Mutating a minibinder against an Actinomycetes Ig-like protein

The target is an Ig-like domain-containing protein from Actinomycetes: MIRRRRGVAAALALAGILGVAAMEPTPTEAAWVGAEVGTSSSLQAGTVAPVTQMTCTAGLLQPVTFSWTAPAGGLTRTSYRWTVTGGLTGSGTLAAGATSVSLNTGILGLGAGTFSLFAVGPGGWEAVAKTGSLSFATVVLDVLSTCSVP

The starting binder has 91 residues: QDPGAPPIDLPPTIVEITPDLLVLRILKSDMKKLPKRMILIHKEDGVDATALGRIVGERKDSDDHYLVDIRIDDSNDNFFPIMLRLFLRAQ

Co-folded model of the target and the binder:
Amino acid sequence: MIRRRRGVAAALALAGILGVAAMEPTPTEAAWVGAEVGTSSSLQAGTVAPVTQMTCTAGLLQPVTFSWTAPAGGLTRTSYRWTVTGGLTGSGTLAAGATSVSLNTGILGLGAGTFSLFAVGPGGWEAVAKTGSLSFATVVLDVLSTCSVP
Amino acid sequence: QDPGAPPIDLPPTIVEITPDLLVLRILKSDMKKLPKRMILIHKEDGVDATALGRIVGERKDSDDHYLVDIRIDDSNDNFFPIMLRLFLRAQ
């Protein structure tokens, strides 16, 4: 007859008070079983799937356009975030369904930089970036853009 | 960590909860599915509890279960109150 003031679940299950039907040596584990009832019982754990496939286009009098395959799997993506760093600077947010972004001198100016694209998930957590390079320069009076993705 | 792996549902068997620590009792078979760094989400009608967690310790609890120590690096305002409610409800 082992009873604890808090662990005397037997008192709750018997004759109004006494729970003699089950003698359990560890009452804390019995409480775990009761916790799985309810309409919202799940806790999820996961990560955000990163962009792994990206291409770009560029040219004379053209913007740099990065295009990618939407990542599949992982936690639901809520947005993308992009940055440009180096000799060019910039950043922005894109809708979760976006598969491209176009960047021009009006946004970034002239110079060279690194484009980084982050899939963003719940709570603002980001996947590892997919990166590429870009540049804008003048040729005589025209802008020439270039880009590459490794 | 497996990018693109489906999120896993963890039945909330909470052993301990503080503002910066969550201890879960998890099936041995689920252990390899857990990322070392993870987003934790609990959806409750109209209210989301979210946190960023990382595994800082694990220990065997039984033949089939582990206790996993998850440090909470960041969370929204709903996370701790809701986790605490789930913990207390299971007592």

The site comprises the target's stretch from Thr39 to Thr52, a loop from Pro71 to Leu75, and a patch formed by Pro122, Gly123 and Trp125. The binder's N-terminal loop and third strand lie along either side of the target's Leu43 to Gly46. Every structure and binding effect here is computed rather than measured. Each step mutates the reference, meaning the best design so far.

Problem: Does putting histidine in place of Gly4 and lysine in place of Leu40 reduce the binder's affinity?

Solution: Yes, predicted affinity falls sharply. In the reference, Gly4 hydrogen-bonds backbone to backbone with the target's Gly74, and Leu40 rests on the target's Leu43 and Ala45. The variant has no reliable pose. A charge beside those nonpolar residues could be costly, but this step cannot separate the mutations.

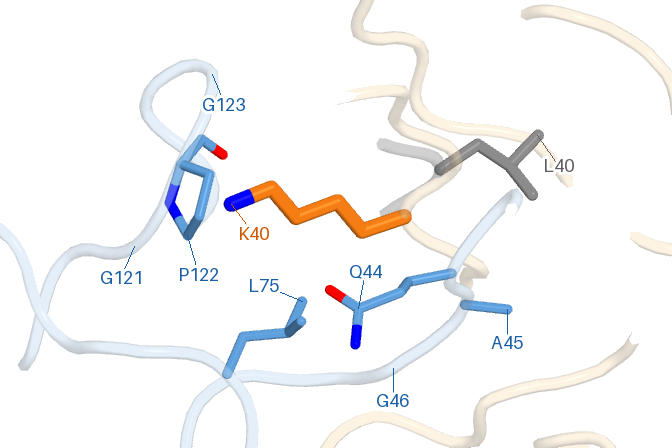
Lysine in place of Leu40 near the target's Gln44, Ala45 and Gly46, with the old side chain gray, the new one orange and target residues blue. Dashes in these pictures mark polar contacts in a single prediction; the text counts only contacts that most of the models share.

Problem: If you tried arginine in place of the binder's Gln91, what would you anticipate for binding?

Solution: Essentially no predicted change. The pose moves, but neither side chain at the binder's C-terminus keeps a contact with the target.

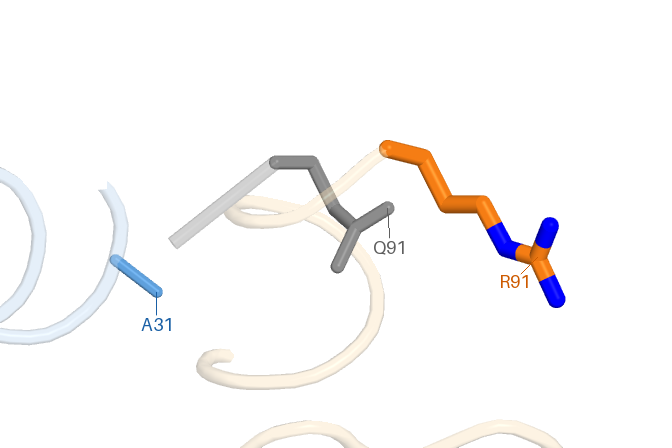
Arginine in place of Gln91, with the target's Ala31.

Problem: Would a variant with tryptophan in place of Asp9, serine in place of Ile14 and isoleucine in place of Leu40 improve on the reference?

Solution: No, it is predicted to be a lateral move. Trp9 trades a hydrogen bond to the target's Gln44 for packing along Ser42, Leu43 and Gln44. Ile40 only grazes the target, and position 14 stays out of contact. Gains and losses may cancel.

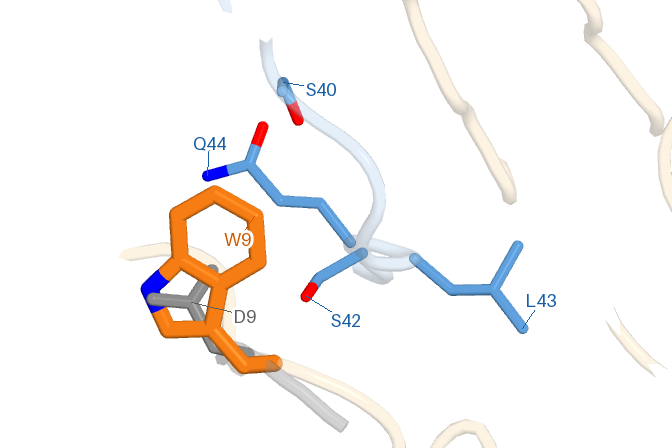
Tryptophan in place of Asp9, with the target's Ser42, Leu43 and Gln44.

Problem: Does alanine in place of the binder's Asp61 reduce affinity?

Solution: No, computed affinity seems steady. This fourth-strand position has no lasting target contact with or without its charge.

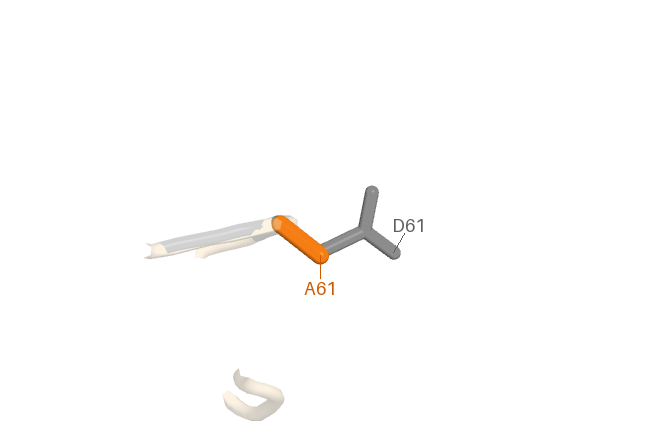
Alanine in place of Asp61, with no target residue near enough to draw.

Problem: What would you anticipate from threonine in place of the binder's Arg37?

Solution: Much the same predicted binding. Both residues merely brush the target's Thr47 from the third strand, so the long, charged arginine appears dispensable.

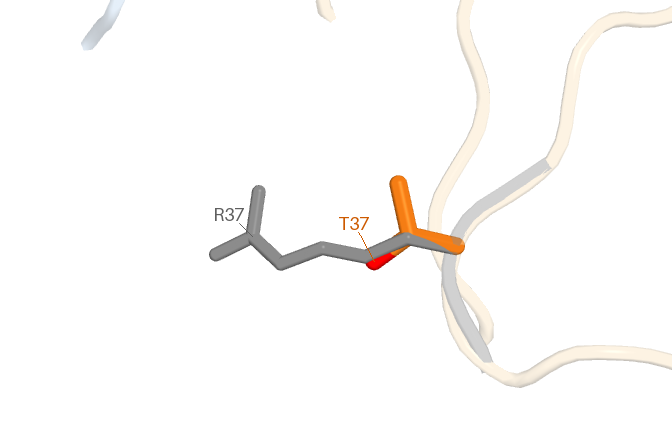
Threonine in place of Arg37, with no target residue within drawing range.

Problem: Would a variant with alanine in place of Pro7 and aspartate in place of Leu34 improve on the reference?

Solution: No, a large setback is predicted. The binder's Pro7 sits against the target's Gly74 and Leu75, while Leu34 lightly touches the target's Ala45. The variant cannot be placed with confidence. Losing the ring may loosen the N-terminal loop, and aspartate may suit its nonpolar neighbour poorly; either could be responsible.

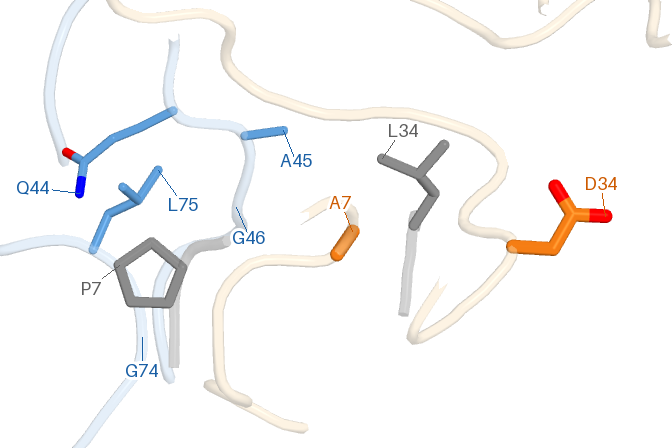
Alanine in place of Pro7 and aspartate in place of Leu34, with the target's Ala45, Gly74 and Leu75.

Problem: Does putting alanine in place of Leu34 and methionine in place of Ile39 reduce the binder's affinity?

Solution: Yes, modelled affinity decreases. Ile39 pairs its backbone with the target's Gly46 and nestles against Leu75 and Trp125, whereas the variant's pose is uncertain. Flexible methionine may support the strand less well than branched isoleucine. However, both variants lacking Leu34 fare poorly, so that residue may matter despite its light contact.

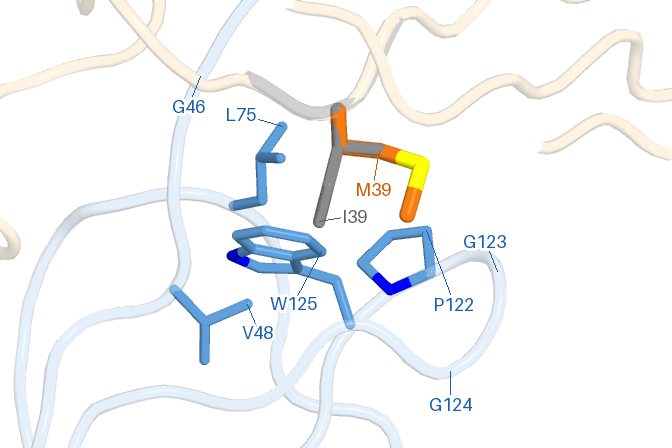
Methionine in place of Ile39, with the target's Gly46, Leu75 and Trp125.

Problem: What would you anticipate from threonine in place of Leu10, tyrosine in place of Leu52 and valine in place of Ala90 in the binder?

Solution: A steep predicted decline. Leu10 bonds to the backbone of the target's Leu43 and covers both Leu43 and Ala45. Leu52 leans on the target's Trp125, and Ala90 skims its Trp32. No dependable pose remains. Threonine offers less nonpolar surface and tyrosine needs more room, but no single mutation can be blamed.

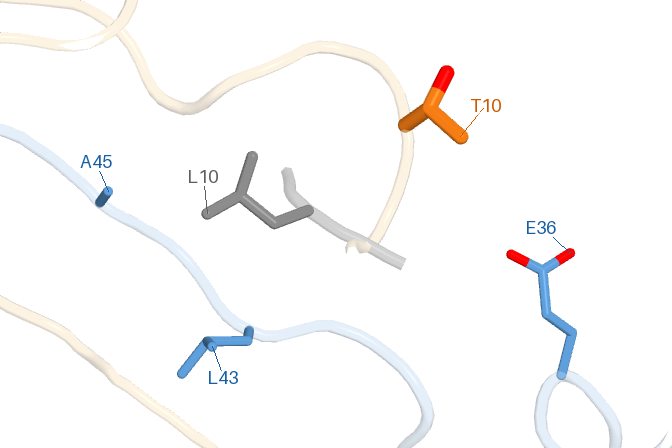
Threonine in place of Leu10, with the target's Leu43 and Ala45.

Problem: Would a variant with phenylalanine in place of both Ala5 and Leu10 improve on the reference?

Solution: No, the prediction is about level. Phe5 retains the backbone bond to the target's Gly74, and Phe10 retains all of leucine's contacts, suggesting that another large hydrophobic residue can serve there. The binder's Asp9 loses its hydrogen bond to the target's Gln44, which it and Pro7 now lie against.

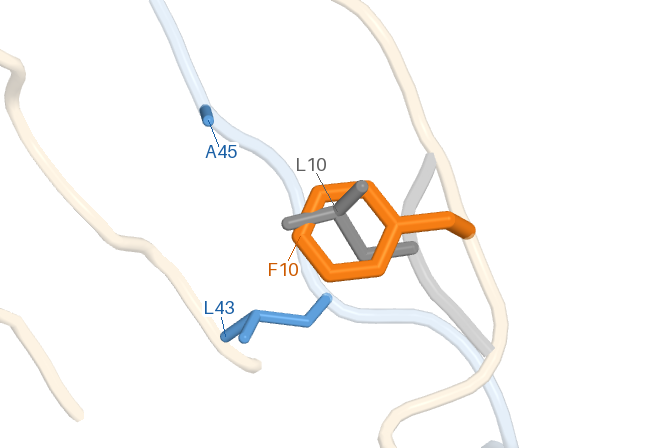
Phenylalanine in place of Leu10, with the target's Leu43 and Ala45.

Problem: Does putting serine in place of Ala5, tyrosine in place of Ile8 and leucine in place of Ile41 reduce the binder's affinity?

Solution: No, predicted affinity holds. The three positions keep their backbone bonds to the target's Gly74, Ala45 and Gln44 respectively, which may explain the tolerance. Ser5 adds a hydrogen bond to the target's Thr47, while Leu41 stays on Pro122 but leaves Leu75.

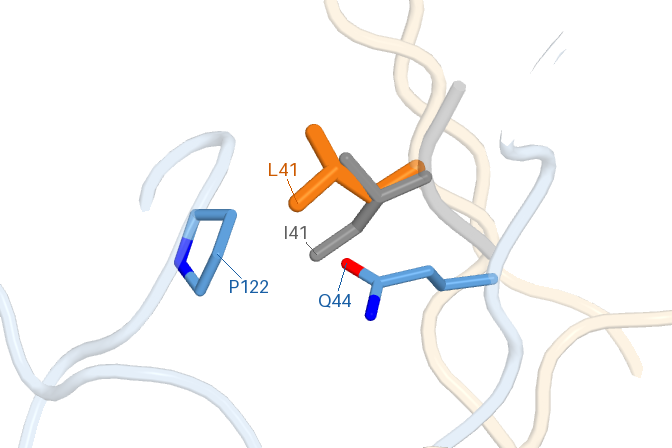
Leucine in place of Ile41, with the target's Gln44 and Pro122.

Problem: What would you anticipate from histidine in place of Gly4, valine in place of Ile8 and asparagine in place of Thr50 in the binder?

Solution: A predicted improvement, and this variant becomes the reference. His4 keeps the backbone bond to the target's Gly74, and its ring adds packing on Ala49 and a hydrogen bond to the backbone of Ala72. Val8 preserves the pairing with the target's Ala45. Asn50 hydrogen-bonds to the target's Trp125, where threonine only grazed Gly123. The credit cannot be divided, but histidine's presence here points to Lys40 as the likelier trouble in the first step.

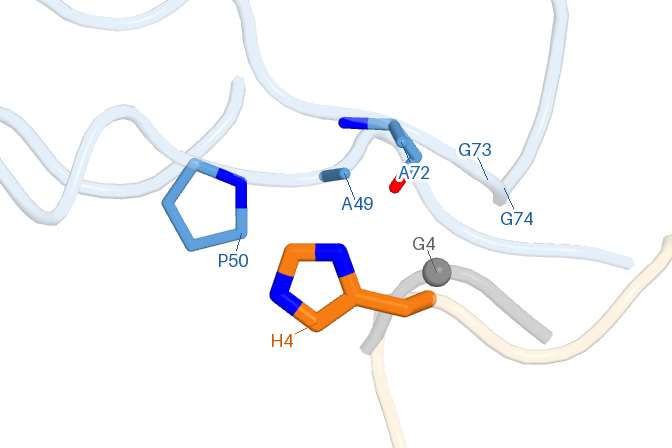
Histidine in place of Gly4, with the target's Ala49, Ala72 and Gly74.

Problem: Would a variant with arginine in place of Lys43 and methionine in place of Ala51 improve on the reference?

Solution: No, it is computed to be a sideways move. The binder's position 43 swaps a faint touch on the target's Ser40 and Ser41 for one on Pro122, and position 51 still just brushes Trp125. The binder's Met38 slips off the target's Ala45 without evident cost.

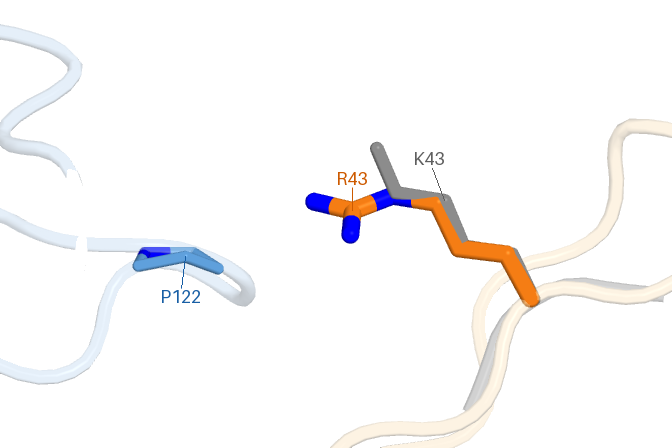
Arginine in place of Lys43, with the target's Pro122.

Problem: Does putting glycine in place of His4, serine in place of Ile41 and glutamate in place of Asp48 reduce the binder's affinity?

Solution: Yes, it drops in the prediction. Gly4 keeps only fleeting contact with the target's Ala49 and Ala72 to Gly74. Ser41 holds the target's Gln44 and Pro122 but loses Leu75, and position 48 remains out of contact. The hydrogen bonds from the binder's Pro3 to Thr47 and Asn50 to Trp125 also disappear. Losing histidine's anchorage is a plausible cause, though it is not isolated.

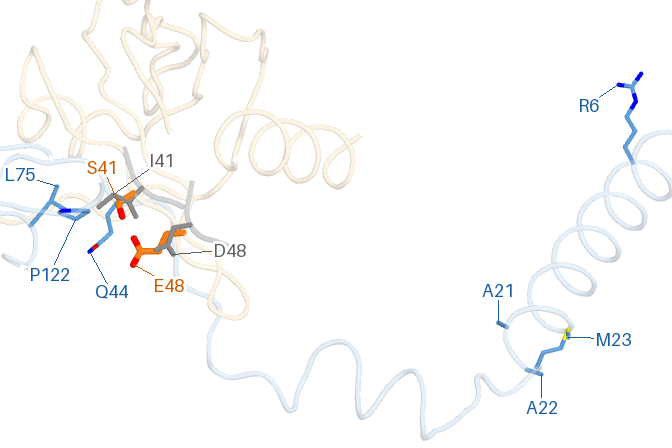
Serine in place of Ile41 and glutamate in place of Asp48, with the target's Gln44, Leu75 and Pro122.

Problem: What would you anticipate from isoleucine in place of Pro7 and valine in place of Leu40 in the binder?

Solution: A decline in modelled binding. Ile7 touches the same target residues as proline, Gln44, Gly74 and Leu75, while position 40 shifts from Ala45 to Leu43. Nearby, the binder's Pro3 lets go of the target's Thr47 and Pro50, and His4 loses its backbone bond to Gly74. Proline's rigidity may hold this loop in position, although the shorter valine could also contribute.

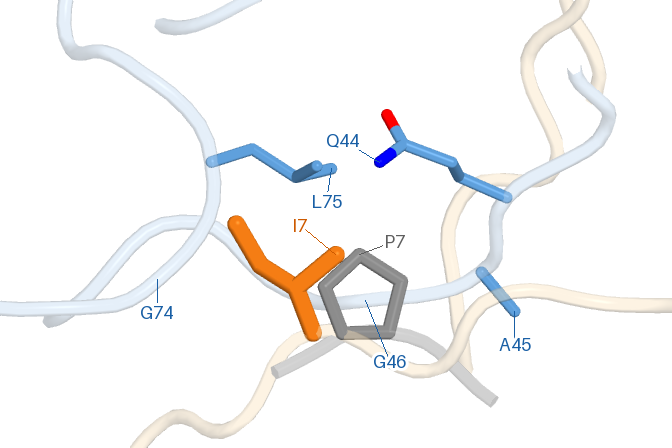
Isoleucine in place of Pro7, with the target's Gln44, Gly74 and Leu75.

Problem: Would a variant with threonine in place of Ile41 improve on the reference?

Solution: Yes, an improvement is predicted, and it becomes the reference. Thr41 keeps the backbone bond to the target's Gln44 and the packing on Pro122, but gives up Leu75. The binder's His42 now meets the target's Leu43, and Asn50 settles on Pro122 while losing its hydrogen bond to Trp125. Leucine and serine made the same contacts at position 41 in variants that did not improve, so contacts alone do not explain the gain. Threonine's small, branched shape may suit the strand.

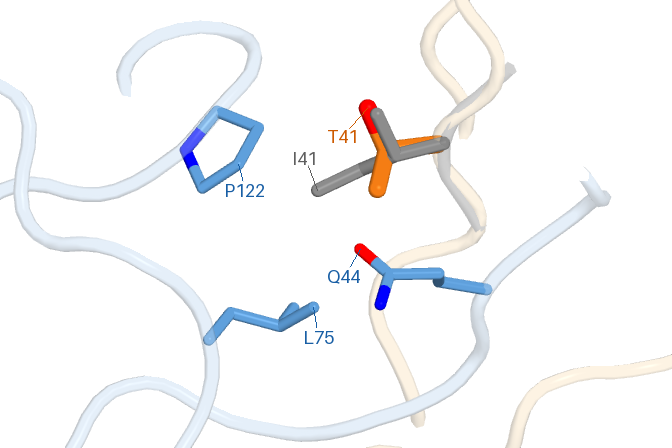
Threonine in place of Ile41, with the target's Gln44, Leu75 and Pro122.

Problem: Does putting aspartate in place of Pro12 and arginine in place of Leu86 reduce the binder's affinity?

Solution: No, predicted affinity increases, making this the new reference. Both old residues graze the target's Leu12. Asp12 has no stable contact, and Arg86, in the second helix, lightly touches the target's Ser41 and Leu43. The binder's Asp9 gains a hydrogen bond to the target's Ser42 as the pose adjusts, so the benefit may be indirect, and it could stem from either mutation.

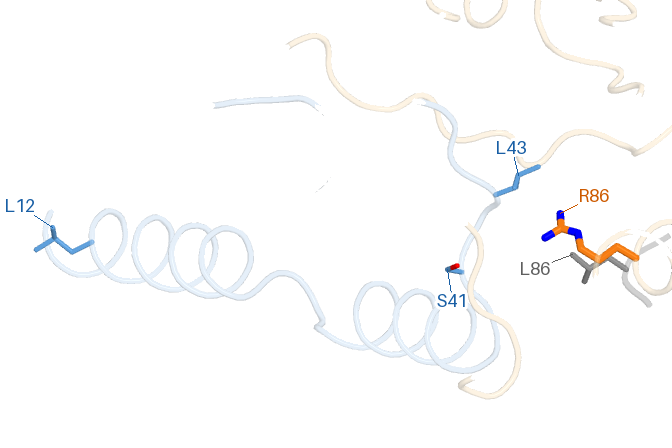
Arginine in place of Leu86, with the target's Leu12, Ser41 and Leu43.

Problem: What would you anticipate from glutamine in place of Asn50 and isoleucine in place of Arg86 in the binder?

Solution: Weaker predicted binding. Gln50 still packs against the target's Pro122, Gly123 and Trp125, even adding a hydrogen bond to the Gly123 backbone, while Ile86 loses arginine's light contacts. These small differences do not clearly account for the decline.

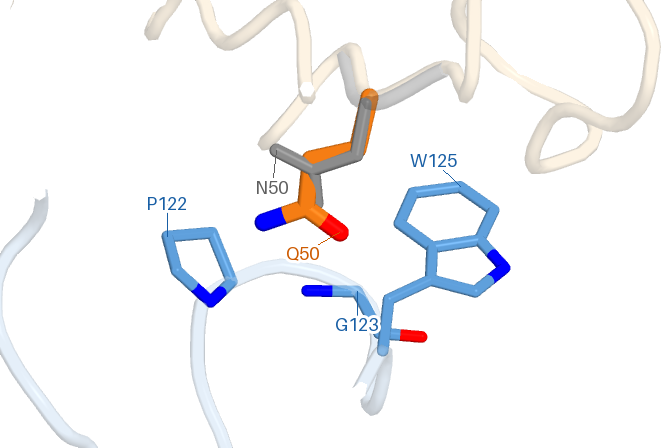
Glutamine in place of Asn50, with the target's Pro122, Gly123 and Trp125.

The best design carries His4, Val8, Asp12, Thr41, Asn50 and Arg86. It is predicted to bind far better than the starting binder, with a confidently modelled interface.

Its sequence is: QDPHAPPVDLPDTIVEITPDLLVLRILKSDMKKLPKRMILTHKEDGVDANALGRIVGERKDSDDHYLVDIRIDDSNDNFFPIMLRRFLRAQ

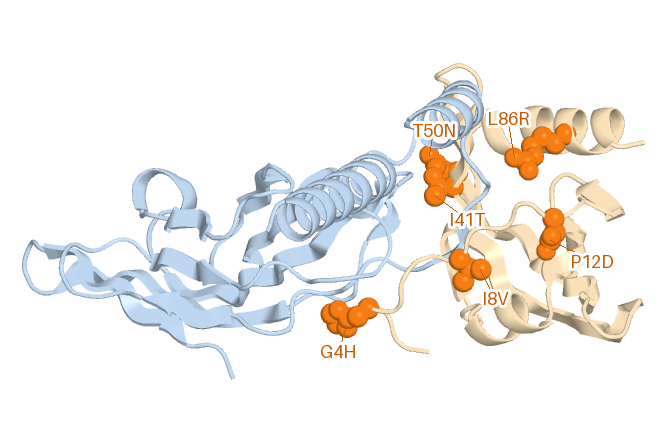
The final complex, with the target pale blue, the binder pale orange and side chains that differ from the start as orange spheres.

The predictions favor a binder that pairs its backbone with the target's extended stretch from both sides. Binder positions 8 and 10 bond to Ala45 and Leu43, and positions 39, 41 and 43 to Gly46, Gln44 and Ser41. Positions 4 and 5 hold the target's Gly74. Side chains can vary at 5 and 8, while the preferred loop has histidine at 4 and proline at 7.

They also favor hydrophobic cover: leucine or phenylalanine at binder position 10 over the target's Leu43 and Ala45, leucine at 40 against Ala45, and Ile39 and Leu52 against Trp125. Beside the target's Pro122, compact polar residues do best, namely threonine at 41, the only gain traced to one mutation, and asparagine at 50. Asp12 and Arg86 are supported as a pair, whereas binder positions 37, 61 and 91 appear to matter little.

The changes to avoid, each seen only alongside other mutations, are a charge at binder position 40, a small polar residue at 10, and the loss of Pro7, Leu34 or Ile39. An extra hydrogen bond does not by itself ensure better predicted binding.